Scientist: The target is an SCP2 domain-containing protein from an Acidimicrobiia bacterium: MVRFLSPEWVAAATDALQSAGVTTDGGPPLVIQQVVEHPDGIRSTYRIRLDADGAEALGGFSGDATVVYRQSYEVASGIAGGELDAHVEFLMGRVVVSGDTKALVGHRAALERLSTALTGLREITDF

The starting minibinder is: NKYTDIGYVLVYELPDDFFDGMGREEIEQELRSYLNNKVPDASEERKNKIISYTADAVLELQQ

Predicted structure:
């Protein structure tokens, strides 16, 4: 078991993405930044980079992200644990997405495979 | 504009053919039905803004 958003969890995310063979399927590279705000005001940050050759999760924040997702720890853990519907949380404004969001439209298939690959982390994650 | 971002994300998350063959009025009606089902607790003002900006995104991408 690994703690949600820990360095070990980020490493497990990379393993999941690579085992599933996640790529952009020939599309341009994409960097998806995640910012999770804890109740104490601390931020957990990680990003996913993907290109034609593969994908990886990296700890920290990058100024070159294509898009940024921002949410509270409670929302992030609820989505990752399967208790909350990510689409509902987004439509309600509890997940805020900004940046070059039009670029996501060309990556739909790759992002679906990314999401599916990361769902398996739930079973090894302590929330 | 955050609603422009919401529009593109919603288009991305819906099936590719969700709006096929629709003009703007039909797109807005489908989006209202979708939002009323998915987020009934969202304010009408928020739903209206999401509908307007998402319809803009759909029509732009259909070109």
């Amino acid at each position: 078991m690994v703690r949600f958003l820990s360095p070990e969890w980020v490493a497990a995310a990379t393993d999941a993405l690579q085992s599933a063979g996640v790529t952009t399927d020939g599309g341009p590279p994409l960097v998806i930044q995640q910012v999770v705000e804890h109740p104490d005001g601390i931020r957990s940050t990680y990003r996913i980079r993907l290109d034609a050759d593969g994908a990886e999760a990296l700890g920290g924040f990058s100024g070159d992200a294509t898009v940024v997702y921002r949410q509270s720890y409670e929302v992030a853990s609820g989505i990752a644990g399967g208790e909350l519907d990510a689409h509902v949380e987004f439509l309600m404004g509890r997940v805020v997405v900004s940046g070059d969001t039009k670029a996501l439209v060309g990556h739909r298939a790759a992002l679906e495979r990314l999401s599916t690959a990361l769902t398996g982390l739930r079973e090894i994650t302590d929330f | 504009n955050k609603y422009t971002d919401i529009g593109y994300v919603l288009v991305y998350e819906l099936p590719d053919d969700f709006f096929d063959g629709m003009g703007r009025e039909e797109i807005e009606q489908e989006l209202r039905s979708y939002l009323n089902n998915k987020v009934p607790d969202a304010s009408e003002e928020r739903k209206n803004k999401i509908i307007s900006y998402t319809a803009d995104a759909v029509l732009e991408l259909q070109q």

Colleague: Every structure and outcome here comes from computation, not from measurement.

Scientist: What does the binder edit p.Arg46Gln do?

Colleague: It is predicted to weaken binding greatly. Arg46, in the binder's third helix, hydrogen-bonds to the backbone of target Leu91. Glutamine keeps that bond, so the contacts don't explain the drop. The starting design remains the incumbent, the best so far, on which the next step builds.

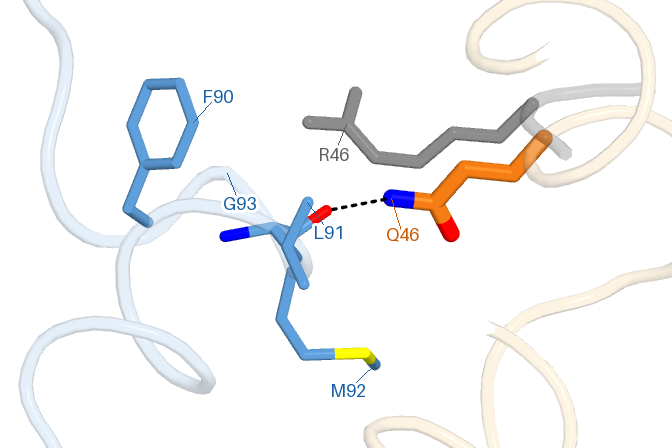
The p.Arg46Gln edit, with the old side chain gray, the new one orange, and target Phe90, Leu91, Met92 and Gly93 blue. Each close-up shows one of several predicted models, with close polar atoms joined by dashes; the text goes by what most predictions agree on, which may be fewer bonds.

Scientist: And p.Glu13Asn, in the first helix?

Colleague: Predicted binding is essentially unchanged. The shorter, neutral asparagine still rests against target His87 but loses glutamate's hydrogen bond to it, while binder Tyr8 gains contact with target Val105. That bond seems dispensable, but the incumbent stays.

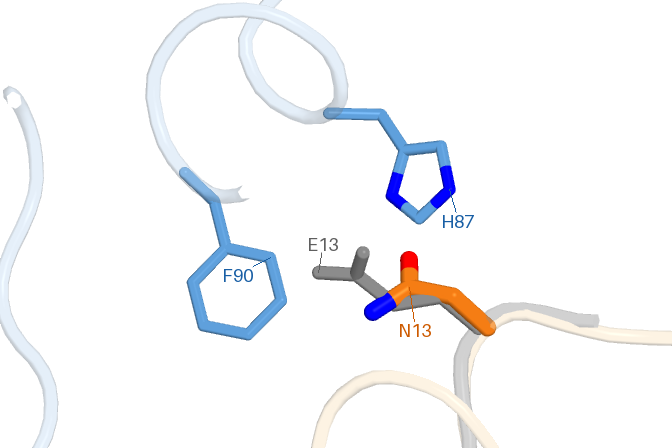
The p.Glu13Asn edit beside target His87 and Phe90.

Scientist: What about p.Ile6Met + p.Leu10Tyr + p.Val39Met?

Colleague: That step underperforms badly in silico and is dropped. In the incumbent, Ile6 meets target Phe90, Leu10 meets target Leu91, and loop residue Val39 lies against target Val88, Leu91 and Met92. The variant cannot be placed reliably on the target. Larger side chains may crowd this hydrophobic patch, but no single edit can be blamed.

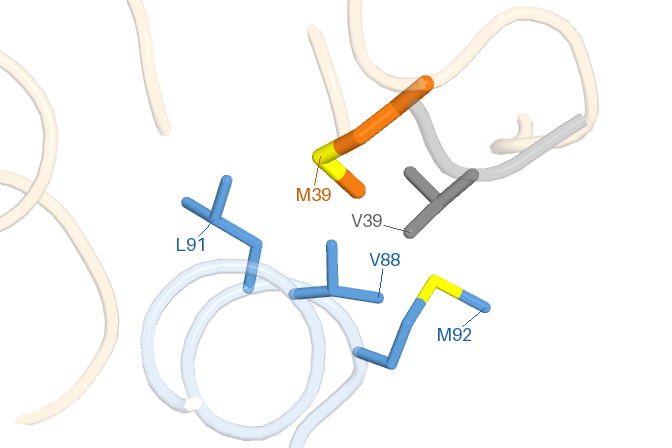
The p.Val39Met edit with target Val88, Leu91 and Met92.

Scientist: How does p.Asp5Asn + p.Gly7Ala + p.Val11Ile fare?

Colleague: It outperforms the incumbent in silico and replaces it. All three sit in the first helix. Asn5 keeps aspartate's hydrogen bond and packing with target Thr101, and position 7 still has no stable target contact. Ile11 reaches target Val105, which valine did not. The added hydrophobic contact may help, as may alanine's greater preference for helices, but their contributions can't be separated.

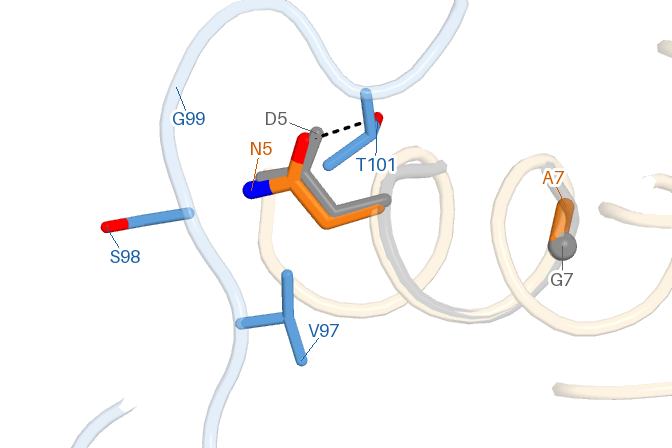
The p.Asp5Asn + p.Gly7Ala edits with target Val97, Ser98, Gly99 and Thr101.

Scientist: What happens with p.Asp16Glu, in the loop after that helix?

Colleague: Predicted binding is improved, and the edit is carried forward. In the incumbent, Asp16 only grazes target Arg108, whereas glutamate settles against it, although binder Tyr12 stops packing there. The extra methylene probably gives the acidic side chain better reach toward this basic residue.

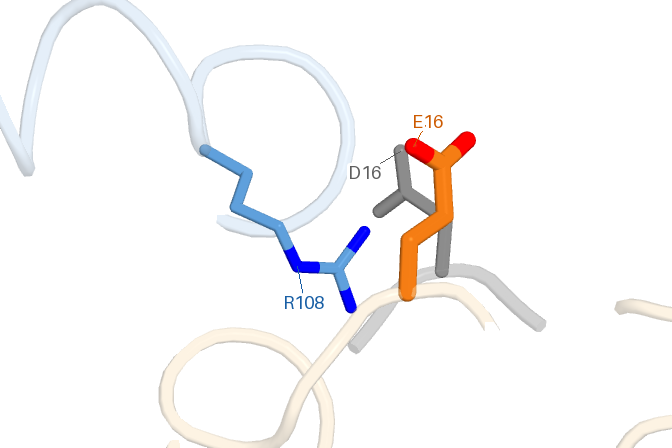
The p.Asp16Glu edit beside target Arg108.

Scientist: And p.Leu14Glu, in the same loop?

Colleague: The predicted effect is negative, so Leu14 stays. Its backbone hydrogen bond to target Arg108 survives, but binder Val9 and Leu10 lose contact with target Thr101 and Leu91, respectively. Binder Tyr34 trades a hydrogen bond to target His87 for contact with target Leu91. Leucine may help hold the first helix in position.

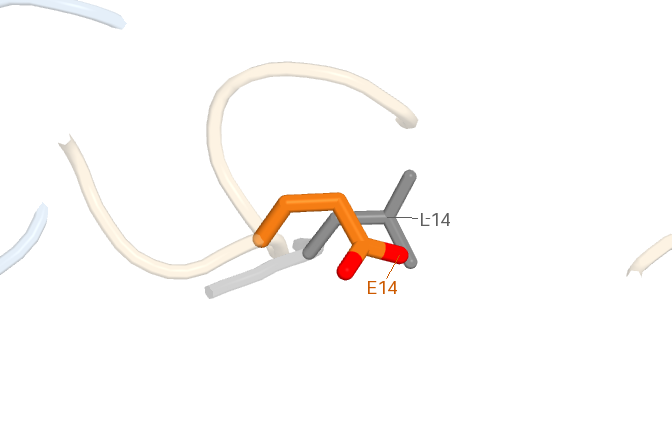
The p.Leu14Glu edit, with no target residue near enough to draw.

Scientist: What does p.Val39Ile do?

Colleague: It is predicted to be neutral and isn't kept. Both branched side chains cover target Val88, Leu91 and Met92. Elsewhere, binder Tyr12 gains a hydrogen bond to target Tyr69 and binder Arg46 meets target Met92, while binder Lys38 leaves target Val88. The patch appears to accept an extra carbon without rewarding it.

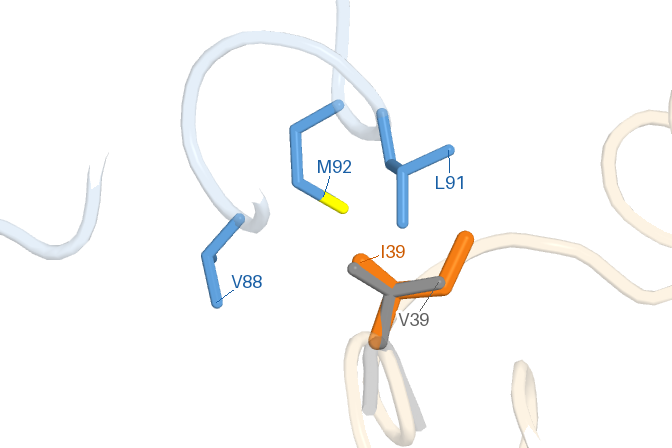
The p.Val39Ile edit with target Val88, Leu91 and Met92.

Scientist: How about p.Tyr12Phe, in the first helix?

Colleague: Predicted binding is about the same, and the incumbent stands. Phenylalanine keeps tyrosine's contacts with target Leu104, Val105 and Leu111 and its backbone hydrogen bond to target Arg108. It also leans on that arginine, while binder Tyr8 loses target Val105. The hydroxyl apparently adds little.

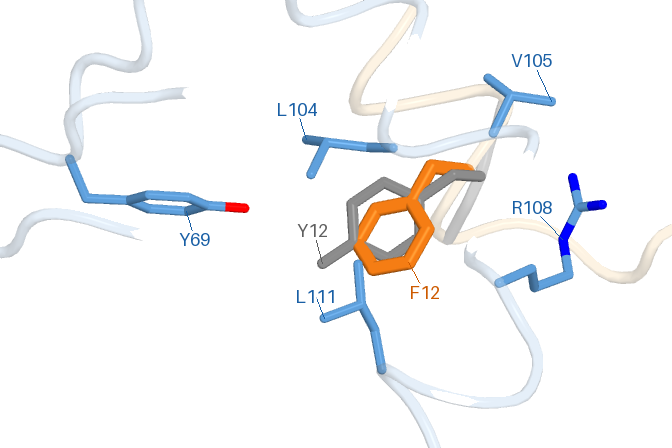
The p.Tyr12Phe edit among target Tyr69, Leu104, Val105, Arg108 and Leu111.

Scientist: And p.Ile6Trp + p.Tyr8Gln + p.Leu35Val?

Colleague: This step is predicted to be strongly deleterious and is discarded. Trp6 still meets target Phe90. Gln8 retains target Thr101 and Lys102, adding a hydrogen bond to the threonine, but loses target Val105. In the second helix, Val35 falls short of target Leu91. Binder Leu10 also leaves that leucine as binder Ile50 reaches it, and binder Tyr34 and Lys38 stop packing against target His87. Disturbed packing is a plausible cause, though no edit is isolated.

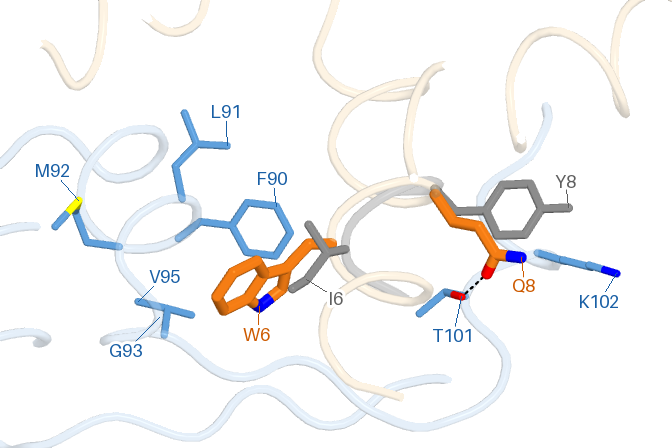
The p.Ile6Trp + p.Tyr8Gln edits with target residues including Phe90, Leu91, Thr101 and Lys102.

Scientist: What comes of p.Val9Ile + p.Leu10Ala + p.Ala42Ser?

Colleague: Predicted binding is reduced, so none is kept. Ile9 contacts target Phe90, Val97 and Thr101 as valine did, and loop position 42 only skims target Met92 either way. Ala10 gives up target Leu91 and just brushes target Phe90. That lost hydrophobic contact is a likely explanation, but the other edits may contribute.

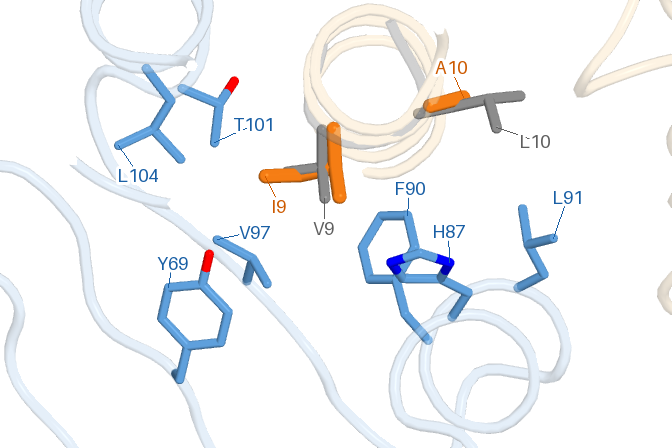
The p.Val9Ile + p.Leu10Ala edits with target residues including Phe90, Leu91, Val97 and Thr101.

Scientist: What about p.Asp41Glu, in the loop before the third helix?

Colleague: The predicted effect is neutral. The longer glutamate lies against target Met92, which aspartate hardly reaches, but a charged side chain may gain little from a nonpolar neighbour. Asp41 stays.

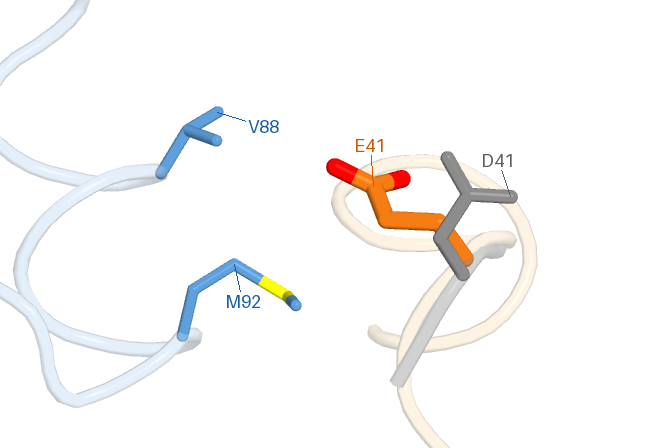
The p.Asp41Glu edit near target Val88 and Met92.

Scientist: And p.Leu61Asp, in the third helix?

Colleague: It underperforms in silico and is set aside. Leucine rests on target Val105, whereas aspartate makes no lasting target contact. A short, charged group is presumably a poor partner for that hydrophobic surface.

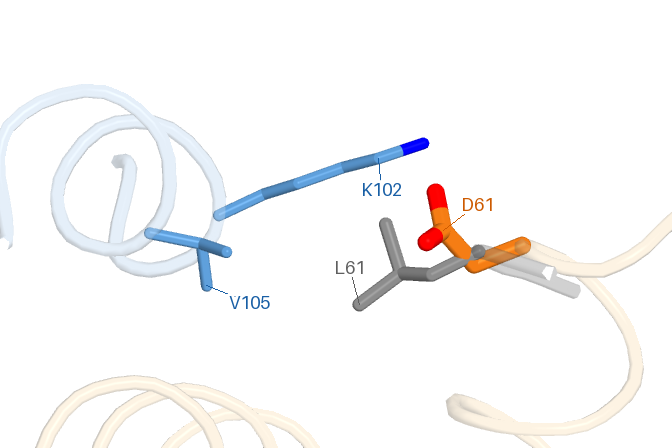
The p.Leu61Asp edit with target Lys102 and Val105.

Scientist: How does p.Asn5Trp fare?

Colleague: It roughly matches the incumbent in silico, so Asn5 remains. Asparagine hydrogen-bonds to target Thr101 and the backbone of target Val97. Tryptophan lies across target Val97 and Ser98, hydrogen-bonds to the backbone of target Gly99, and uses its own backbone to bond to target Thr101. One set of interactions seems to substitute for the other.

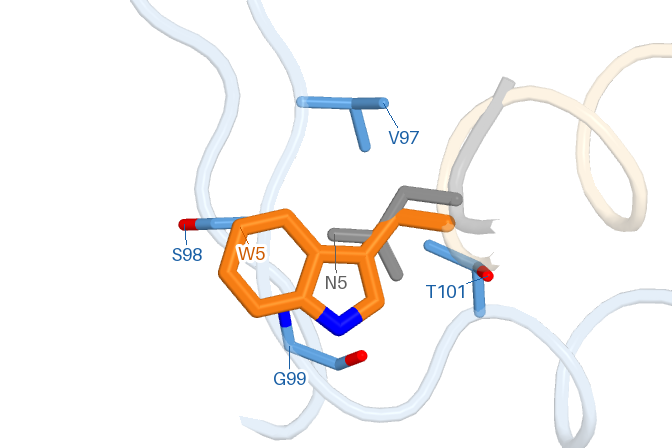
The p.Asn5Trp edit beside target Val97, Ser98, Gly99 and Thr101.

Scientist: What does p.Leu35Asp do?

Colleague: It is predicted to weaken binding and isn't retained. Leucine sits against target Leu91, which aspartate scarcely reaches. Target His87 also loses its hydrogen bond with binder Glu13 and its packing with binder Tyr34 and Lys38. Putting a charge in this nonpolar spot may loosen the surrounding interface.

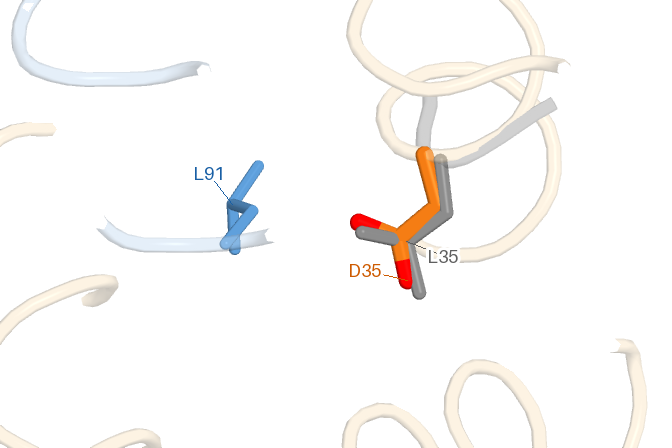
The p.Leu35Asp edit beside target Leu91.

Scientist: And p.Tyr12Ala?

Colleague: That edit is predicted to be beneficial and joins the incumbent. Alanine keeps target Leu104 and Val105 but loses target Leu111 and the backbone hydrogen bond to target Arg108. Binder Tyr34 also parts from target His87. These losses don't explain the gain. Since phenylalanine makes little difference here, perhaps removing the whole ring lets the helix seat more comfortably.

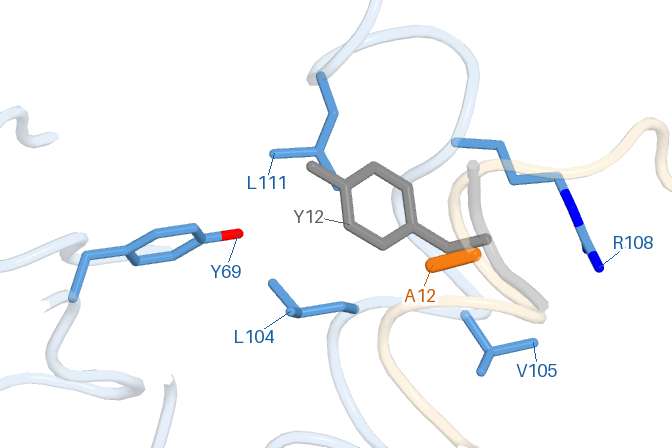
The p.Tyr12Ala edit among target Tyr69, Leu104, Val105, Arg108 and Leu111.

Scientist: What about p.Leu10Arg?

Colleague: Predicted binding is sharply reduced, and Leu10 stays. Arginine contacts target Phe90 instead of Leu91, and the binder shifts on the target. Binder Tyr8 loses target Thr101 and Lys102, and binder Val9 loses target Phe90. A long, charged side chain probably cannot fit this hydrophobic patch without displacing the helix.

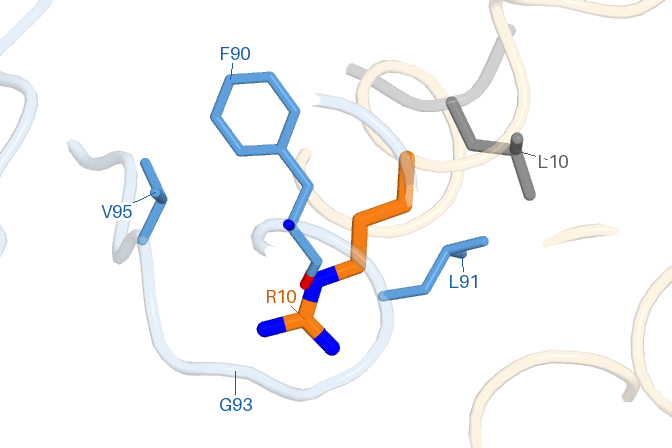
The p.Leu10Arg edit with target Phe90, Leu91, Gly93 and Val95.

Scientist: Which design is best overall?

Colleague: The one carrying p.Asp5Asn + p.Gly7Ala + p.Val11Ile + p.Tyr12Ala + p.Asp16Glu. It far outperforms the start in silico, and its interface is predicted with confidence. Its sequence is: NKYTNIAYVLIAELPEDFFDGMGREEIEQELRSYLNNKVPDASEERKNKIISYTADAVLELQQ

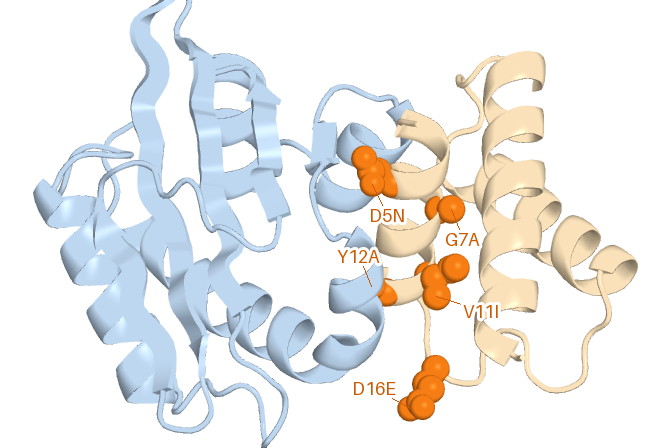
The final complex, with the target pale blue, the binder pale orange, and side chains that differ from the start as orange spheres.

Scientist: So what does this target want from a binder?

Colleague: The predictions favor hydrophobic cover for target Val88, Phe90, Leu91 and Met92, supplied by binder Ile6, Val9, Leu10, Leu35 and Val39, with isoleucine also tolerated at 39. Binder Tyr8, Ile11, Ala12 and Leu61 gather around target Val105, and alanine is preferred to either aromatic residue tried at 12.

Around those patches, they favor binder Glu16 over aspartate beside target Arg108, and binder Arg46 over glutamine at the backbone of target Leu91. Binder positions 5, 13 and 41 appear more forgiving. They argue against the charged replacements tried for binder leucines 10, 14, 35 and 61, and for caution in resizing several hydrophobic interface residues at once.